The surface covered by this binder lay on apple-family 1-aminocyclopropane-1-carboxylate oxidase homolog 1, and consisted of a β-strand available for pairing, a broad nonpolar patch beside it and a lysine-bearing loop. The 87-residue minibinder laid its third strand along the target's strand and its helix across the patch. Every structure and binding outcome here came from computation, and nothing was measured.

The target's sequence: MFDEMPERDAFAWTTMSIKLSGHYYPACPEPDLTLGTIKHSDPSLLTLVLQDKSNGLQVLHNDQWVDVPAVDEAFVANIGDFMQLLSNDKFKSVEHRVLATSLGKPRISAATFFLPCAKDIHKPCGPIKELLSDNSPPIYRITSYAEFMSHYTVEGQIGVRALPHFKL

The starting binder, which served as the first lead: MEREREIYEATFRFKVSGKRYRVRMTVYVLVDDDDDDDDDVVVYAIIHVSSDDDDDDDDDDYVLVMTKIFVFFLEALAEILELRKRQ

Here is the predicted structure of the unmutated complex.
């Protein structure tokens, strides 16, 4: 056993908010021509998606779509944009998409989003000091989750990711 | 050729409201070809959650259980970063 698992200096929020969302993807008559969702990244700290067996989830890596296995009754964990900011790019938020099903059956998924709680959304945040070094200086300016979400919402309307706006 | 990826596994146990939970995490780290030097990692994980007691009145426990999973996932990520540094 690891010892008493020494606790590292984590981000200092005292509480988190959890948001649950259900998604229904109707069966697509022409699945080869249609996506279930468009390519996007999540703005959260972390997203857990409970899958059914016909998931269709792909993550983008090195300009290639990688299939995420559909394991029934398991969560898929994706890192969100705000975690990428706080981790100073040590953990990257992936763009992902959901393909339409080819079996003519609808699919259902449930997502749990981990977010700063309402009392902390204006709290100044930036890359966690424990992840910074002379060879890894901060990449992002100090901001708040509320400011980040404001840009995420606006930039999404024009197809632009929010993270580059926050780079130093 | 198959893409290189690294696979990390961890198991955590905890109690919420007298109910015991087991969480198994498999974290997949997608490795870039052009860089071994750079420590940024792209990950996804598959997380199985089970409990010994299947009395299921415990909607109030969902937030507590998910918060525990979040914390354990962060600990797993931190450990992966440390292991990669030691190479």
């Amino acid at each position: 056993m690891f010892d008493e698992m020494p606790e590292r200096d984590a981000f200092a929020w005292t509480t988190m908010s959890i948001k649950l969302s259900g998604h229904y993807y109707p069966a697509c008559p022409e699945p080869d021509l249609t996506l279930g969702t468009i390519k996007h990244s999540d703005p959260s700290l972390l997203t857990l998606v409970l899958q059914d067996k016909s998931n269709g989830l792909q993550v983008l890596h090195n300009d290639q779509w990688v299939d995420v296995p559909a394991v029934d009754e398991a969560f898929v964990a994706n890192i969100g944009d705000f975690m990428q900011l706080l981790s100073n790019d040590k953990f990257k938020s992936v763009e992902h998409r959901v393909l339409a099903t080819s079996l003519g059956k609808p699919r259902i998924s449930a997502a749990t989003f981990f977010l700063p709680c309402a009392k902390d959304i204006h709290k100044p945040c930036g890359p966690i000091k424990e992840l910074l070094s002379d060879n890894s200086p901060p990449i992002y300016r100090i901001t708040s989750y509320a400011e980040f979400m404001s840009h995420y919402t606006v930039e999404g309307q024009i197809g632009v990711r929010a993270l580059p706006h926050f780079k130093l | 050729m198959e893409r290189e990826r690294e696979i990390y596994e961890a198991t955590f146990r905890f109690k919420v409201s007298g109910k015991r939970y087991r969480v198994r995490m498999t974290v997949y780290v997608l490795v870039d070809d052009d860089d071994d030097d750079d420590d940024d990692v792209v990950v996804y994980a598959i997380i199985h959650v089970s409990s010994d007691d299947d009395d299921d009145d415990d909607d109030d426990d969902y937030v507590l259980v998910m918060t525990k999973i979040f914390v354990f996932f962060l600990e797993a990520l931190a450990e992966i970063l440390e292991l990669r540094k030691r190479q």

Trial 1 made two swaps in the binder, H48N and M66A, and they were predicted to be tolerated. His48 had rested on the target's Ala74, and Met66 on its Phe75 and Phe114, whereas the replacements only grazed the surface. The binder's Tyr62 and Ile69 picked up packing nearby, which may have compensated.

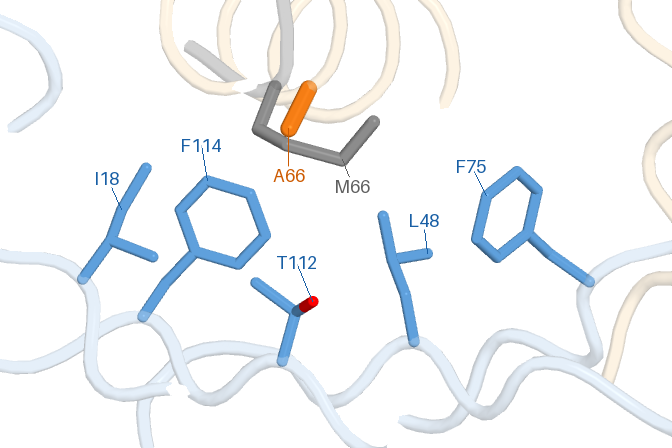
M66A near target Leu48, Phe75 and Phe114, with the old side chain gray, the new one orange and target residues blue. These views use one predicted model apiece and draw its polar contacts as dashes; some don't hold up in repeat predictions, and the text doesn't count them.

Trial 2, D32N with M66P, came out far behind the current lead in the prediction. The binder could not be placed reliably, leaving no contacts to compare. Since alanine had been tolerated at position 66, a likely cause was proline's disruption of helical hydrogen bonding, though D32N was not tested separately.

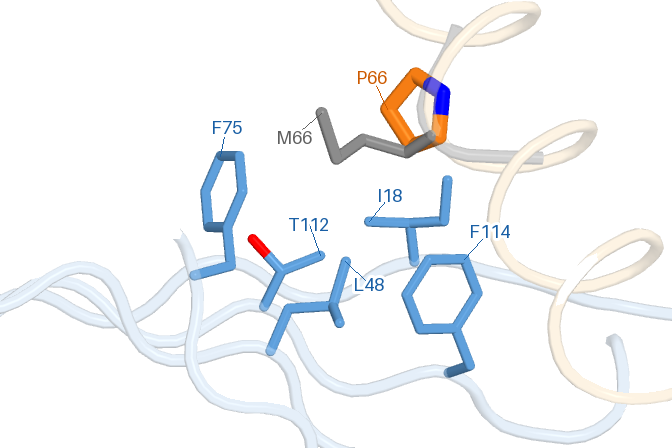
M66P beside target Ile18, Phe75 and Phe114.

Trial 3 combined I46Y, F70W, F73L and E79D, and gave a much poorer predicted binder. Trp70 touched the same five target residues as Phe70, and Tyr46 added contacts, but Leu73 kept only the target's Leu46, losing Ala77 and Ile79. The smaller side chain at 73 or an awkward fit of tryptophan could have been responsible.

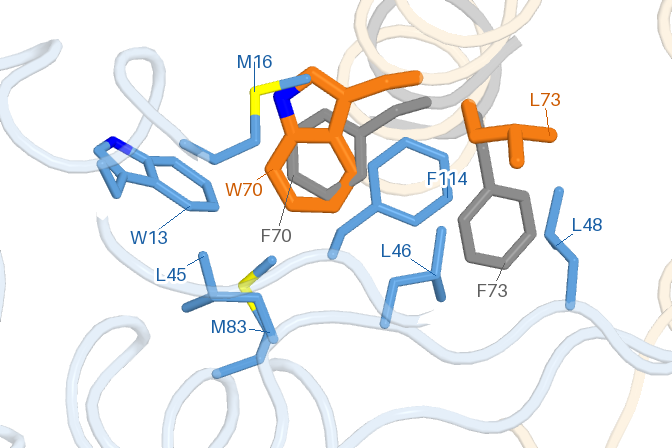
F70W and F73L among target Met16, Leu45, Leu46, Met83 and Phe114.

In trial 4, A45I and H48F left the prediction about level. The binder's Ile45 kept its backbone hydrogen bond to target Ala77 and added packing there and on Ile79, while Phe48 reached target Glu73. However, the pose shifted and the binder loop before the third strand lost contacts, perhaps cancelling those gains.

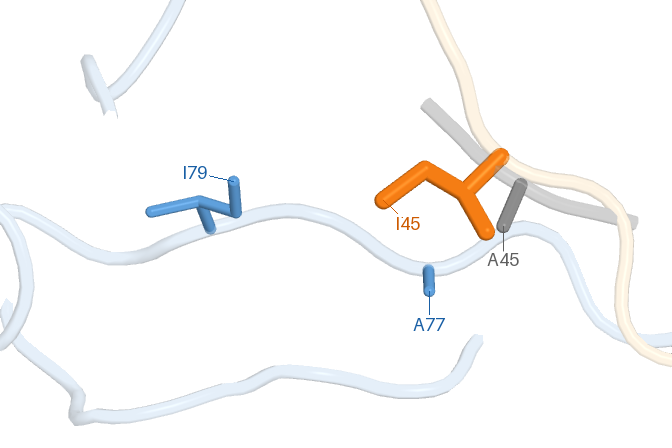
A45I next to target Ala77 and Ile79.

Trial 5 tried H48W and L74V, with no real change in predicted binding. Trp48 added the target's Val71 to the existing Ala74 contact, while the shorter Val74 all but let go of target Met83. Binder position 48 had now accepted asparagine, phenylalanine and tryptophan, suggesting an undemanding site.

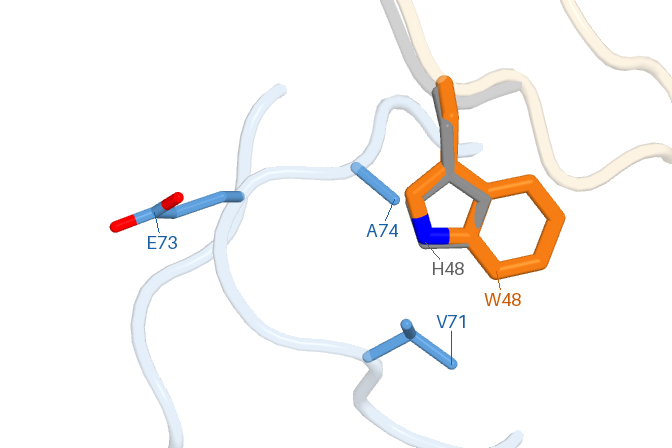
H48W alongside target Val71, Glu73 and Ala74.

Trial 6 introduced D39E and I47E, a pair predicted to be damaging. Binder residue 39 had little contact to lose, but Ile47 had made a backbone hydrogen bond with target Phe75, and Glu47 lost it as the pose shifted. Burying a carboxylate is costly, so this nonpolar neighbourhood probably suited it poorly.

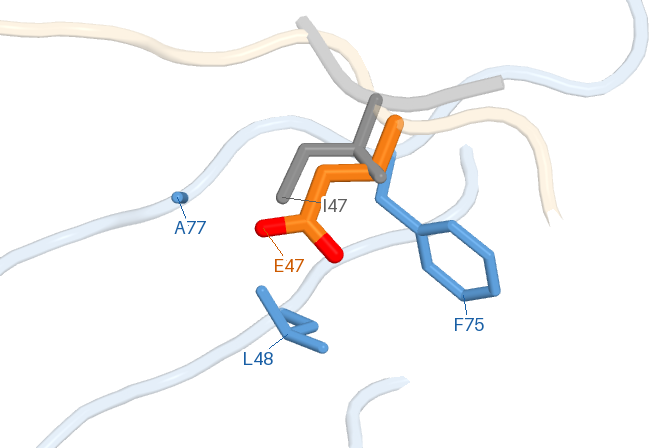
I47E near target Leu48, Phe75 and Ala77.

With T67N and L77F, trial 7 was expected to be a weaker binder. Asn67, like threonine, only brushed the target's Met16 and Ile18, and Phe77 kept target Phe91 while adding Ile79. The binder loop lost contacts, but the same losses had been tolerated earlier, so the contacts did not explain this result.

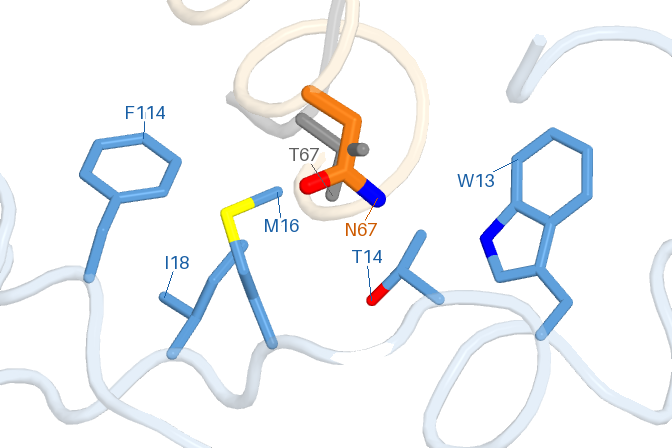
T67N beside target Met16, Ile18 and Phe114.

Trial 8 carried D32L, V41S, A45N and L81N, and came out behind in the prediction. Asn45 preserved the strand pairing, and Leu32 met target His61. But Ser41 lost valine's backbone bonds to target Lys90 and Lys92, and both it and Asn81 gave up packing on target Phe91. Polar side chains plausibly made poor partners for that ring.

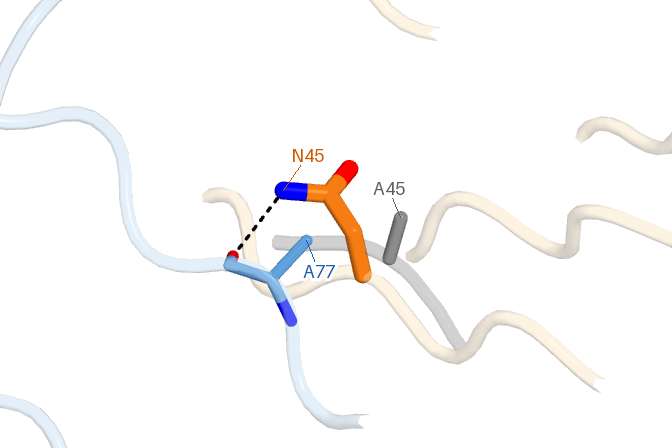
A45N next to target Ala77.

In trial 9, L30N, D40N, I46K and L74A made a poorer predicted binder. In that order, the swapped positions lost packing on the target's His61, a salt bridge to its Lys92, packing on its Pro69 and Val71, and contact with its Met83. The pose also moved, and no single swap could be blamed.

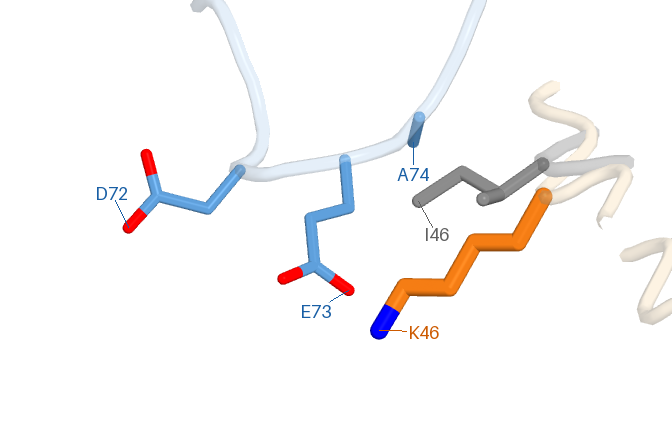
I46K near target Asp72, Glu73 and Ala74, with the old binder laid onto the new pose.

Trial 10, comprising V43Q, A45E, F70H and L77N, was predicted to be severely damaging. No dependable placement emerged. In the current lead, these positions met target residues such as Ile79, Ala77, Leu45 and Phe91, so making all four polar probably removed much of the hydrophobic drive to associate.

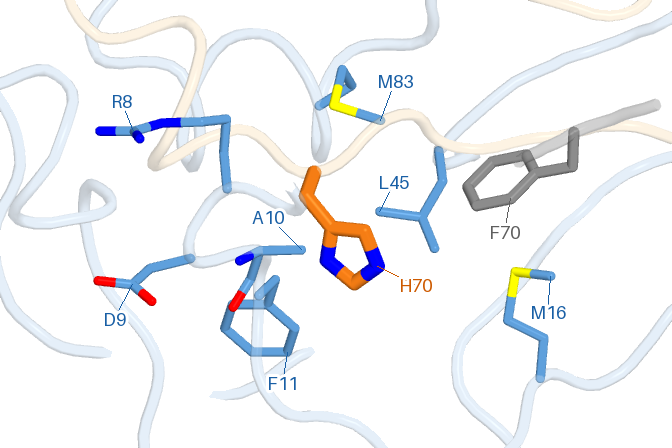
F70H near target Met16, Leu45 and Met83, with the variant laid onto the earlier design's pose.

Trial 11 brought together D40N, Y44E, A45I and L77I, and fell far behind in the prediction. Here too the binder's position was uncertain. Ile45 had been tolerated before, so suspicion fell more on the others, including the removal of the charge facing target Lys92 and of the ring resting on target Val68.

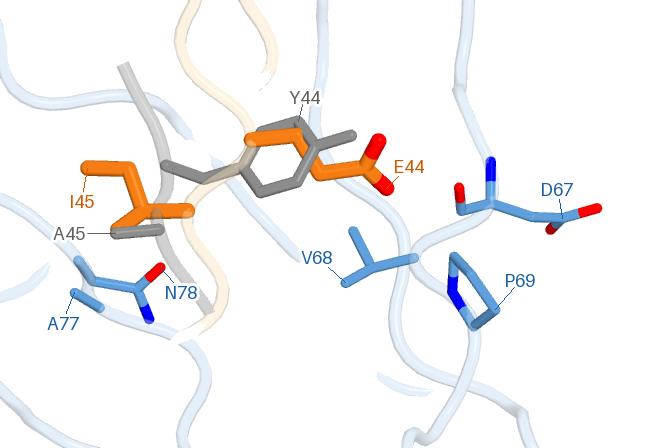
Y44E and A45I beside target Val68, Pro69 and Ala77.

The swaps of trial 12 were L30N, D32L, T67I and F70M, and the expected result was a much weaker binder. Asn30 hydrogen-bonded to target His61 and Ile67 gained packing, but Met70 no longer reached the target's Leu45 and Met83. A flexible chain may have filled that pocket less well than a phenyl ring.

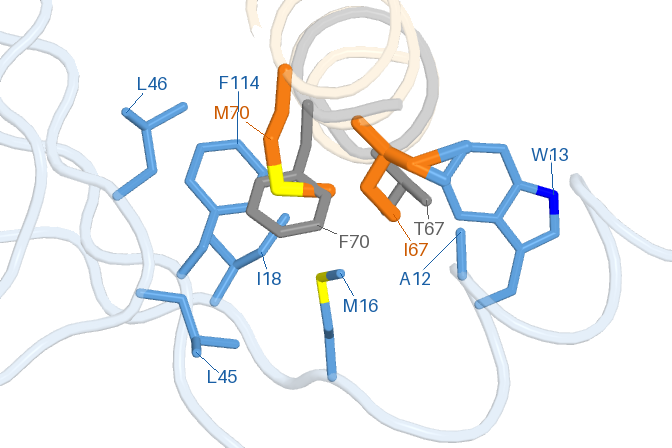
F70M and T67I among target Trp13, Met16, Ile18, Leu45 and Phe114.

Trial 13 paired I47T with V49A and came out behind in the prediction. Thr47 kept the backbone bond to target Phe75, but Ala49 lost valine's packing on that ring, and the binder's Val41 lost its hold on the target loop. Strand pairing apparently needed nonpolar bulk alongside it. The starting design was still the current lead.

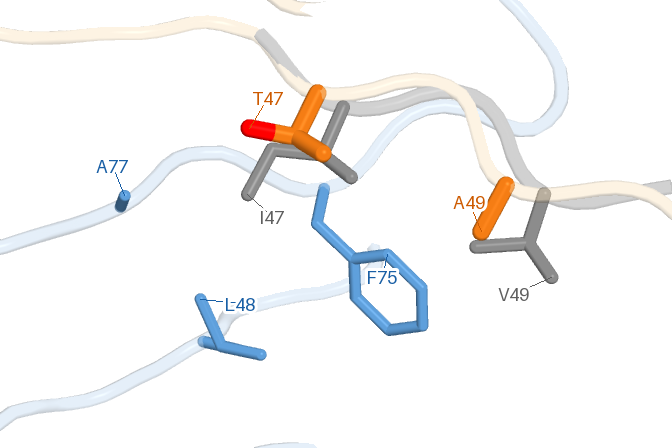
I47T and V49A near target Leu48, Phe75 and Ala77.

Trial 14 tried T67R and A78F, and gave a better predicted binder. Where Thr67 had hardly reached the target, Arg67 hydrogen-bonded to the backbone of its Met16. Ala78 had made no lasting contact, whereas Phe78 lay against the target's Arg8, Phe91, Ile128 and Leu131. Longer reach at either position could have helped, and both swaps entered the current lead.

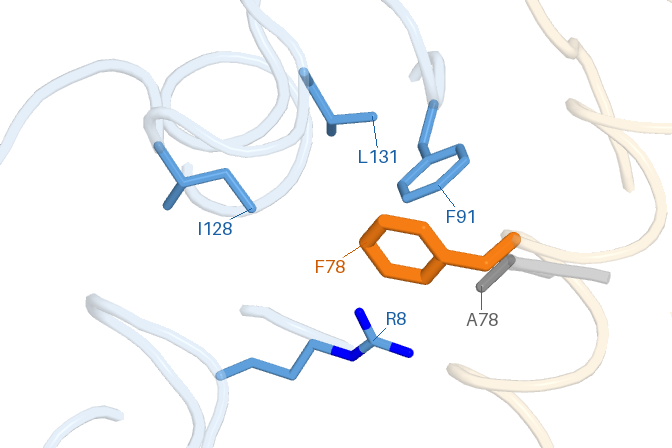
A78F among target Arg8, Phe91, Ile128 and Leu131.

Trial 15 added D40T and V41L, which together were predicted to be advantageous. Thr40 gave up the salt bridge to target Lys92 while still touching it. Leu41 kept both backbone bonds and restored packing on target Phe91, which valine had lost in the previous trial. That packing may have outweighed an exposed charge pair, and both swaps were carried forward.

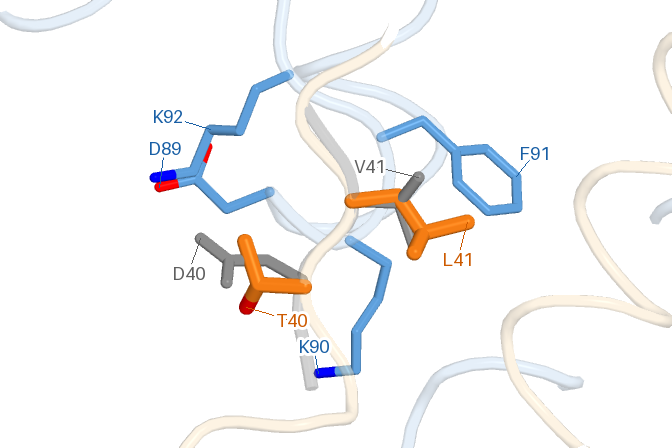
V41L and D40T beside target Lys90, Phe91 and Lys92.

Trial 16 made M1G, R3P, L74F and A76D, and came out ahead of the current lead in the prediction. Phe74 kept leucine's contact with target Met83 and added Leu46 and Phe91, while Pro3 found target Val66. The binder's Gly1 and Asp76 made no stable contact. Fuller nonpolar packing was a plausible cause, though no swap was isolated, and all four were kept.

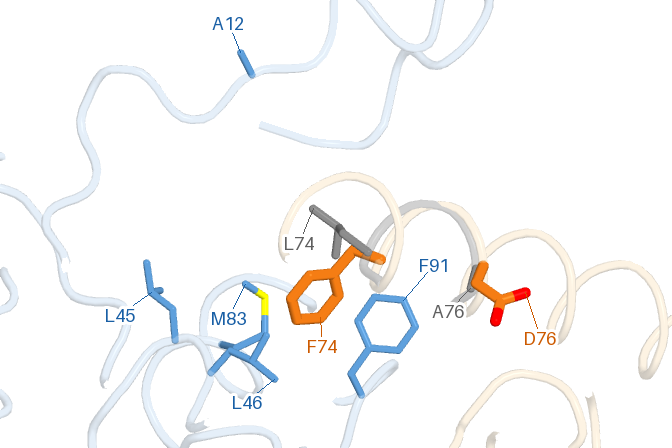
L74F and A76D with target Leu46, Met83 and Phe91.

That design was the best overall, a far better predicted binder than the start, with a confidently modelled interface. It carried M1G, R3P, D40T, V41L, T67R, L74F, A76D and A78F.

Its sequence: GEPEREIYEATFRFKVSGKRYRVRMTVYVLVDDDDDDDDTLVVYAIIHVSSDDDDDDDDDDYVLVMRKIFVFFFEDLFEILELRKRQ

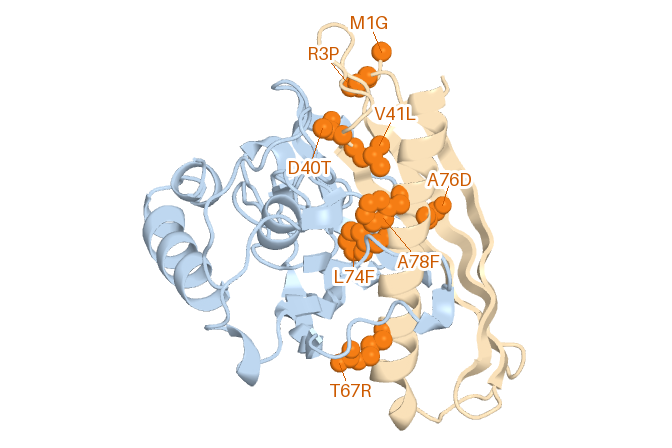
The whole final complex, with the target pale blue, the binder pale orange and side chains that differ from the start as orange spheres.

So what did this target want? The predictions favored backbone pairing from binder positions 45 and 47 to target Ala77 and Phe75, supported by nonpolar side chains at binder positions 43, 47 and 49. In the binder loop, they favored a leucine at 41 that covered target Phe91 while its backbone bonded to the flanking lysines.

On the binder helix, they favored phenylalanines at 70, 73, 74 and 78, spread over the target's Leu46, Met83, Phe91 and Phe114, with an arginine at binder position 67 reaching the target backbone. Position 48 of the binder was forgiving. The things to avoid, each seen only alongside other swaps, were proline within the helix, replacing the binder's Phe70, and putting polar or charged side chains where nonpolar ones met the target.